Student: The target is a glycosyltransferase family 9 protein from Enterobacterales.

Target sequence: MTCGVTPDERIIALQISARKPGQQWSAGNFITLARLIAERYRCRMFLFWSPGESSNPMHPGDDIKAEYITGLAAGYGLEAVPTRTLEELKAALSLCSAVVSSDGGAVHVAAALGLQVVALYGNSDPAHWHPWHVPHQTLRGSREHVNDISPEDVIRAIDPLINSSGEPGTGAWISASPASA

Starting minibinder: MLTLEEAKEKLKDYNILEEREIEDEDSTLYVFLAEDSNGNEVIVIFSDREGPQITVSALRRRR

Predicted complex (target, then binder):
């Protein structure tokens, strides 16, 4: 199955920023995931992260991680998209059809925008913190750390979301009402 | 800086179904699942440091 790749087709967001260490999926996992997505779907990808303050080395954000990932994965169609504000995040996510992200603000913004979501959980309870109103898949790492989730597990989670043409995915879909006229 | 109470006041005409606070390095997001007076469910997101709300999803009940 492919995602129906054309020049103006799907973009998958890879959001790397997470507040808690147990929610921080490794750079290597993101690089491997980007390769697998490119091989399987030939989709464009945006890498999202919270940039640091350039004038303050005590607040570097995730710039170093983002540079490492993009340096090794740019050939897979992964484009760097730093997002400093909620409005920048909203605007950039609005160009995407799906997101892979640890539990946090980006998951909820993506859900509010109607994106399909693969959410990674370490020590959070997916039943309580899952995205609302969108097709989604939740994956939980063993021992309360997202790094126990493999890129291959994420690919398997993406498949039903990409292949569900107007149907909910296989994940926990909390509520969806048809748009009414 | 927008407080949770102030964010809820902006939703006074809605029936709030669920709410969450999500802490970031330098901000807090207030995320609401709410129902408007017509029964449409929406997700509304405020940042305590950014004034405008983000209202994205409107789920309607009837045709």
């Amino acid at each position: 199955m492919t995602c129906g790749v054309t020049p103006d087709e799907r973009i998958i967001a890879l959001q790397i920023s997470a507040r808690k260490p147990g929610q921080q999926w490794s750079a290597g996992n993101f690089i491997t995931l980007a390769r697998l997505i490119a091989e399987r779907y030939r989709c464009r990808m945006f890498l999202f992260w919270s940039p640091g303050e350039s004038s303050n080395p005590m607040h570097p954000g995730d710039d170093i991680k983002a540079e490492y990932i993009t340096g090794l994965a740019a050939g897979y169609g992964l484009e760097a998209v730093p997002t400093r504000t909620l409005e920048e995040l909203k605007a950039a996510l609005s160009l995407c059809s799906a997101v892979v992200s640890s539990d946090g603000g980006a998951v909820h913004v993506a859900a509010a925008l109607g994106l399909q979501v693969v959410a990674l959980y370490g020590n959070s309870d997916p039943a309580h913190w899952h995205p609302w109103h969108v097709p989604h898949q939740t994956l939980r790492g063993s021992r309360e750390h997202v790094n126990d989730i493999s890129p291959e597990d994420v690919i398997r989670a993406i498949d039903p979301l990409i292949n569900s043409s107007g149907e909910p995915g296989t994940g926990a879909w909390i509520s969806a009402s048809p748009a009414s006229a | 800086m927008l407080t949770l109470e102030e964010a809820k006041e902006k939703l006074k005409d809605y029936n709030i179904l669920e709410e969450r606070e999500i802490e970031d390095e330098d901000s807090t997001l207030y995320v609401f699942l709410a129902e408007d007076s017509n029964g449409n469910e929406v997700i509304v997101i405020f940042s305590d440091r950014e004034g405008p709300q983000i209202t994205v999803s409107a789920l309607r009940r009837r045709r």

Tutor: Every structure and binding effect discussed here is predicted by computation, not measured.

Student: What does p.Glu50Asp/p.Val56Thr/p.Arg61Ala do?

Tutor: Predicted binding is essentially unchanged, so the starting design remains the incumbent. Shortening the binder's loop residue 50 loses its contacts with target Thr85, Leu86 and Glu87. Thr56 gives up target Leu113 but adds a hydrogen bond to the Ala112 backbone, which may compensate. Position 61 has no stable contact either way.

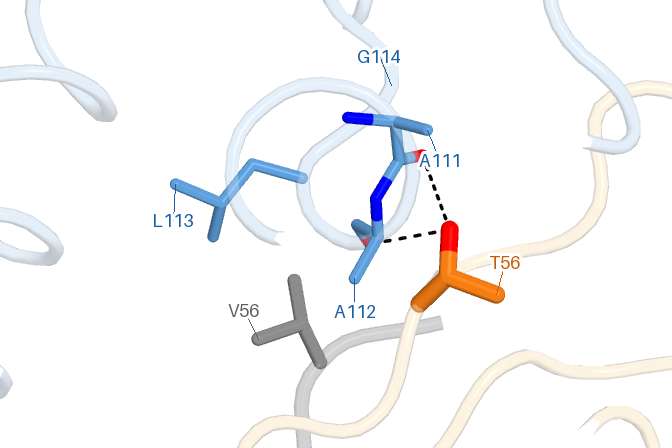
p.Val56Thr near target Ala112 and Leu113, with the old side chain gray, the new one orange and target residues blue. Dashes in these pictures mark polar contacts in a single prediction; some don't hold up in repeat predictions, and the text doesn't count them.

Student: And p.Glu25Phe/p.Ile54Val?

Tutor: This mutant is predicted to bind more tightly and becomes the incumbent. Loop residue Glu25 had no lasting contact, whereas Phe25 lies against target Ser50 and hydrogen-bonds through its backbone to His59. Val54 keeps isoleucine's contact with target Leu86, so the ring is the likelier contributor.

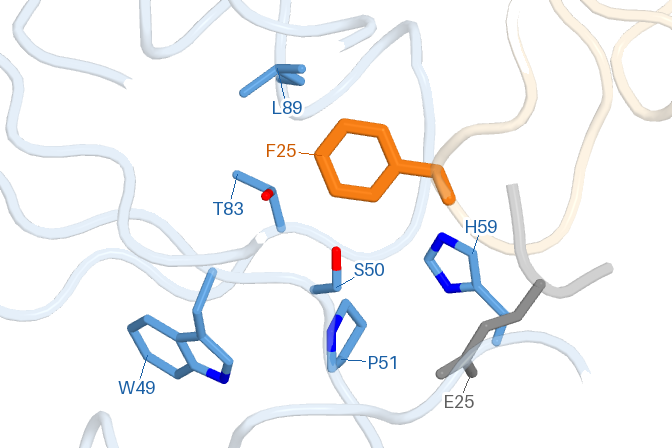
p.Glu25Phe near target Ser50 and His59, with the old binder overlaid on the new pose.

Student: What about p.Asp26Tyr/p.Ser37Lys?

Tutor: The pair is computed to be favorable and is carried forward. Asp26 rested against target His59; Tyr26 hydrogen-bonds to Ser50 and packs against Arg84, suggesting this loop suits a large ring with a polar tip. Position 37 stays off the interface, though the binder also shifts, changing contacts at its residues 54 to 57.

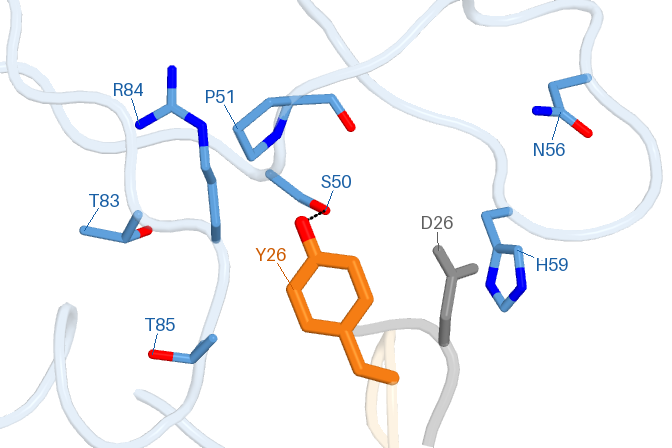
p.Asp26Tyr near target Ser50, His59 and Arg84.

Student: How does p.Arg20Lys/p.Glu23Lys/p.Asn40Arg fare?

Tutor: It is expected to be a weaker binder and is dropped. On the binder's first strand, Lys20 still lies against target His108, Trp129 and Trp132, but loses arginine's hydrogen bonds to His108 and the His128 backbone. A single amine probably cannot replace the branched guanidinium group. Lys23 also puts positive charge beside target Arg19, while Arg40 finds no partner.

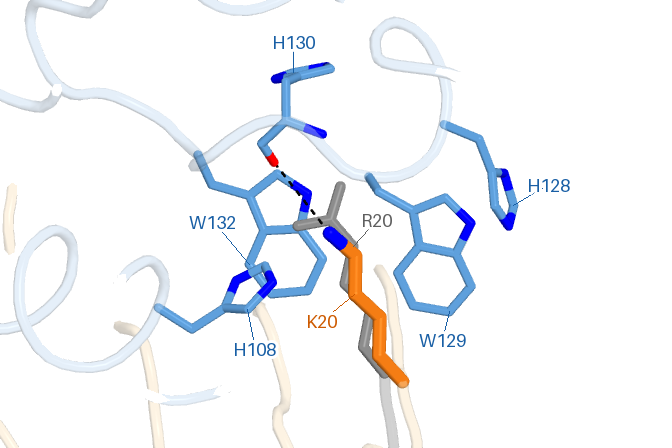
p.Arg20Lys among target His108, His128, Trp129 and Trp132.

Student: What happens with p.Glu18Gln/p.Arg20Ser/p.Leu33Glu?

Tutor: It is predicted to bind far more weakly and is discarded. The model cannot place it reliably, so its contacts are unknown. All three original strand residues touched target Trp132. Plausibly, serine is too short to replace the Arg20 network, and glutamate puts charge where leucine covered aromatic rings.

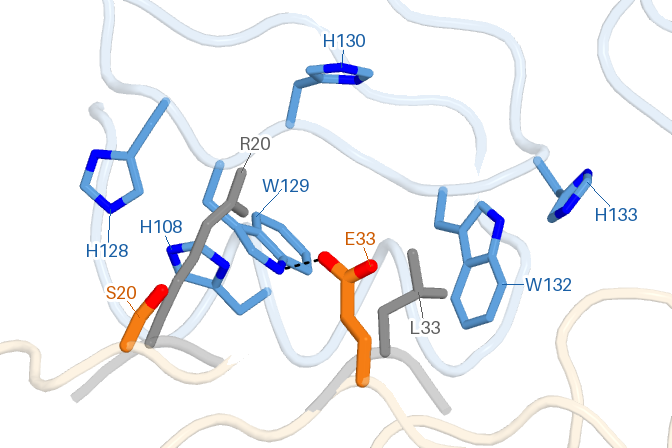
p.Arg20Ser/p.Leu33Glu near target His108, Trp132 and His133.

Student: And p.Leu33Val/p.Thr55Trp?

Tutor: This is computed to be unfavorable, so the incumbent stands. The shorter Val33 touches target Trp129 instead of Trp132 and His133, and Trp55 loses threonine's contact with target Lys90. The binder repositions, costing its Arg20 both hydrogen bonds to the target backbone. Either mutation could be responsible.

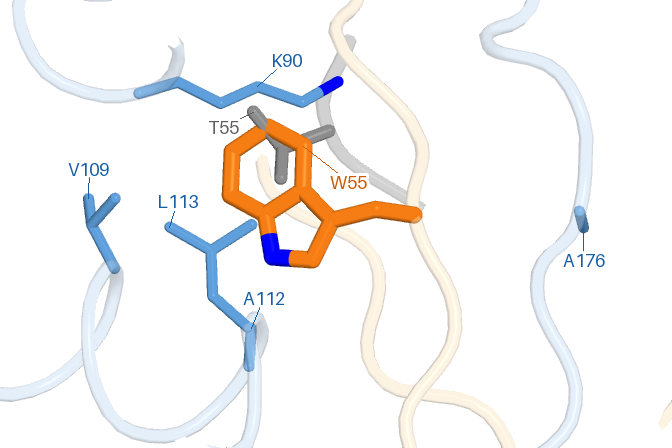
p.Thr55Trp near target Lys90 and Ala112.

Student: What comes of p.Leu29Phe/p.Glu41Gln?

Tutor: The mutant is predicted to bind worse and is set aside. Both strand positions keep their target partners: Leu86 and Gly105 for Phe29, and His133 for Gln41. These contacts explain little, although the pose moves and binder Arg20 loses its hydrogen bond to target His108.

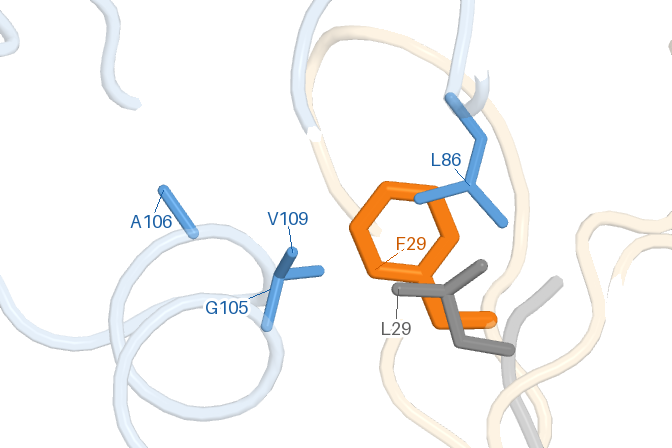
p.Leu29Phe near target Leu86 and Gly105.

Student: How about p.Arg60Phe/p.Arg61Leu?

Tutor: The computed effect is about neutral, and neither mutation is kept. These arginines in the last strand had no stable contacts. Phe60 reaches target His133 while Leu61 stays unengaged, and any gain may be offset by contacts lost at binder Thr55 and Ser57.

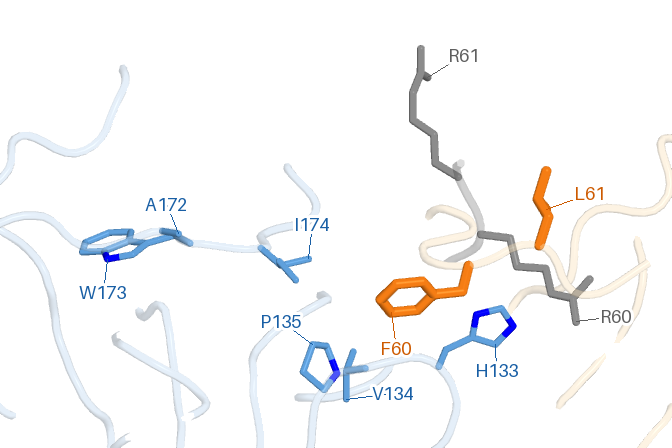
p.Arg60Phe/p.Arg61Leu near target His133 and Trp173.

Student: And p.Leu33Gln/p.Glu41Met?

Tutor: It is expected to be a weaker binder, leaving the incumbent in place. Gln33 preserves the packing against target Trp132 and His133 and adds a hydrogen bond to His133, but Met41 loses glutamate's bond to that histidine. Burying an amide in place of leucine may also carry a cost.

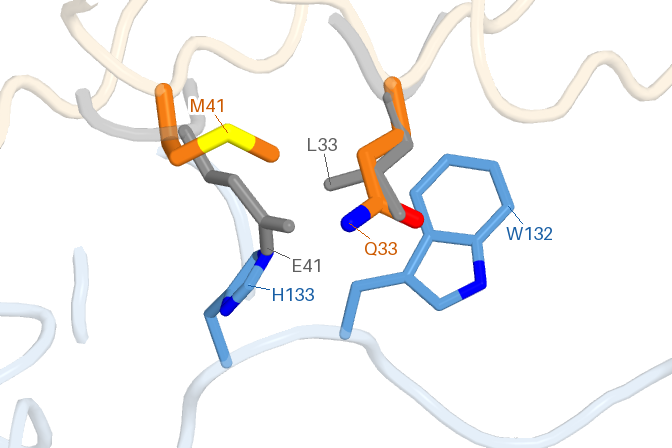
p.Leu33Gln/p.Glu41Met beside target Trp132 and His133.

Student: What does p.Glu23Asp/p.Asn40Tyr/p.Val42Ser do?

Tutor: It is predicted to bind better and takes over as incumbent. In the previous incumbent, Glu23 simply rested against target Arg19; Asp23 adds a salt bridge and a backbone hydrogen bond. The shorter acid may position its charge better. Positions 40 and 42 make no stable contact before or after, but could influence the shifted pose.

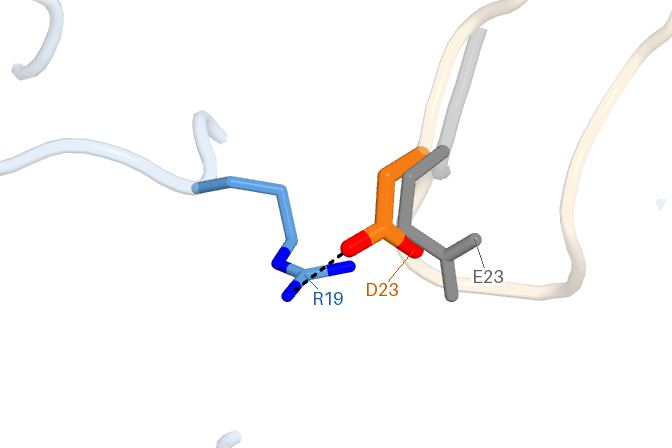
p.Glu23Asp beside target Arg19.

Student: What about p.Asp24Glu/p.Ser57Val?

Tutor: The combination is computed to be unfavorable and is not retained. In the binder's loops, Glu24 keeps the hydrogen bond to the target Gly105 backbone, and Val57 packs against target Pro178, which serine only grazed. However, binder Arg20 and Tyr26 lose hydrogen bonds, perhaps outweighing the added packing.

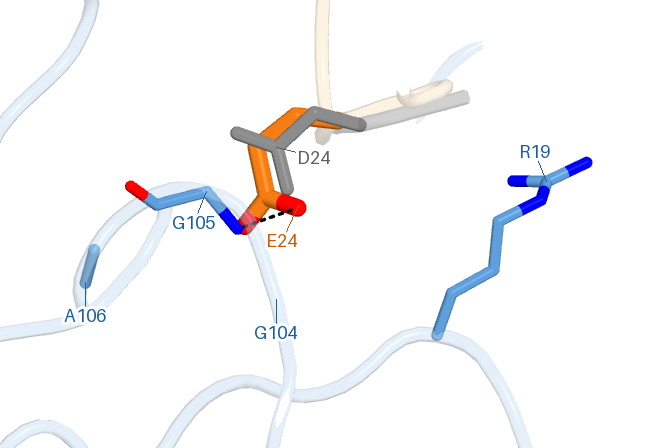
p.Asp24Glu near target Arg19 and Gly105.

Student: And p.Ile43Arg/p.Arg61Val?

Tutor: This mutant is predicted to bind much worse and is dropped. Ile43, on the third strand, packs against target Ala111, Ala112 and Trp132; arginine keeps only Ala112, and the binder shifts. A long, charged side chain probably suits this nonpolar patch poorly. Val61 loses just a marginal contact with target His133.

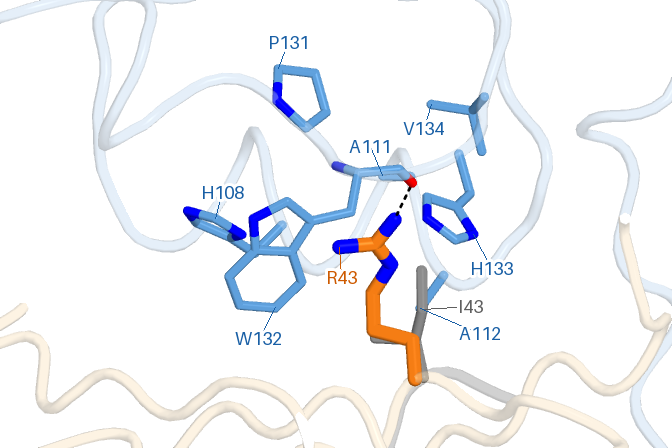
p.Ile43Arg near target Ala111, Ala112 and Trp132.

Student: How does p.Ile22Gln/p.Thr55Asn/p.Val56Ala fare?

Tutor: It is expected to be a far weaker binder, so the incumbent stays. Ile22, on the first strand, covers target Gly104, Gly105, His108 and Trp129. Glutamine gains a hydrogen bond to His108 but loses Gly105, and may fit this largely nonpolar surface badly. Asn55 also loses a backbone hydrogen bond to target Lys90, and Ala56 hardly reaches Ala112, so the cause may be shared.

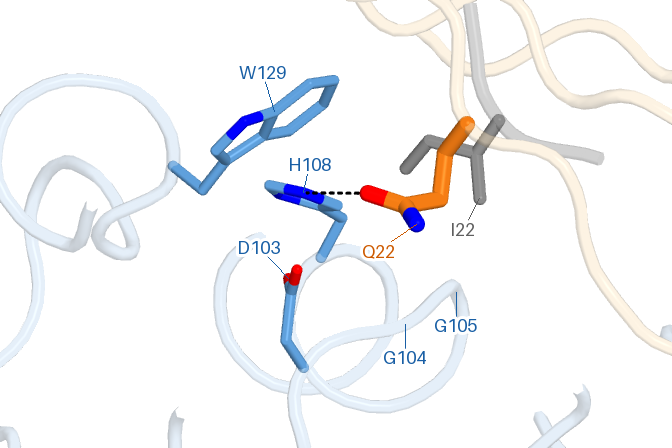
p.Ile22Gln near target Gly104, Gly105, His108 and Trp129.

Student: What happens with p.Val56Ser/p.Leu59Lys?

Tutor: It is predicted to bind far more tightly and becomes the incumbent. Ser56 maintains the contact with target Ala112. On the last strand, Leu59 only brushed target His133, whereas Lys59 lies against both His133 and Trp173, plausibly because a long, cationic side chain suits aromatic faces. In the shifted pose, binder Tyr40, Glu41 and Pro52 gain contacts with target Ala176, Trp173 and Leu86, respectively. Neither mutation is tested alone.

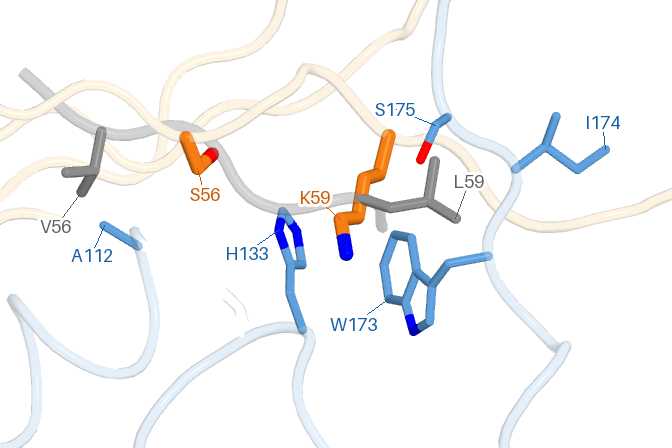
p.Val56Ser/p.Leu59Lys near target Ala112, His133 and Trp173, with the old binder overlaid on the new pose.

Student: And p.Ile45Leu/p.Val54Pro?

Tutor: The mutant is predicted to bind more weakly and is not kept. Strand residue 45 retains target Val109 but trades His108 for Ala112, and Pro54 loses valine's contact with target Lys90. Altered branching or a stiffer loop may explain the pose change, which removes the new contacts of binder Tyr40 and Glu41.

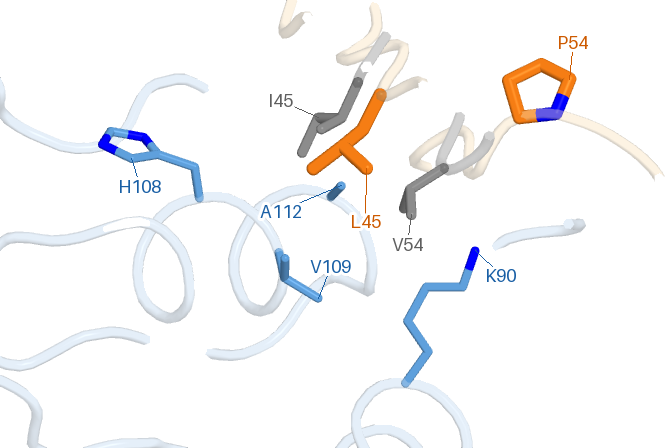
p.Ile45Leu/p.Val54Pro near target Lys90, His108 and Val109.

Student: Which design is best overall?

Tutor: The incumbent from p.Val56Ser/p.Leu59Lys, which is predicted to bind far better than the start, with a confidently modelled interface.

Its sequence: MLTLEEAKEKLKDYNILEEREIDDFYSTLYVFLAEDKNGYESIVIFSDREGPQVTSSAKRRRR

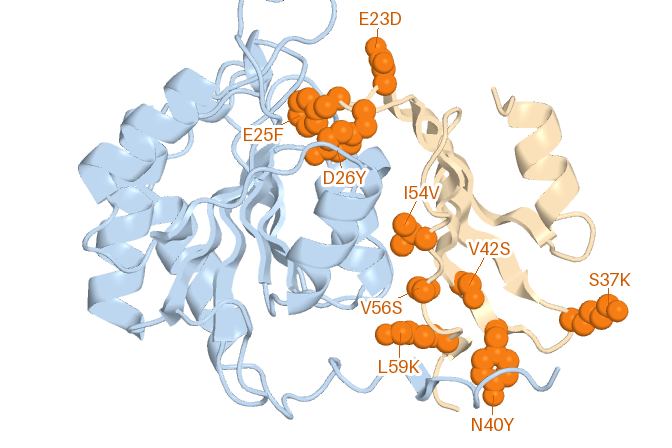
The final complex, with the target pale blue, the binder pale orange and side chains differing from the start as orange spheres.

Student: What does this target want from a binder?

Tutor: The predictions favor Arg20 hydrogen-bonding to target His108 and the backbones of His128 and His130. Around it, they favor aliphatic binder residues at 22, 31, 33, 43 and 45, covering the target's Gly104 to Ala112 stretch, Trp129 and Trp132.

At the edges, they favor aromatic binder residues at 25 and 26, near target Ser50 and Thr83, aspartate at 23 opposite target Arg19, and glutamate at 41 opposite target His133. Lys59, together with a small Ser56, suits a pose in which the binder's end forms backbone hydrogen bonds with target Ala172, Ile174 and Ala176.

They disfavor replacing binder Arg20, putting polar or charged side chains at 22, 33 or 43, and proline at 54. Because every mutant combines mutations, these single-position preferences remain inferences.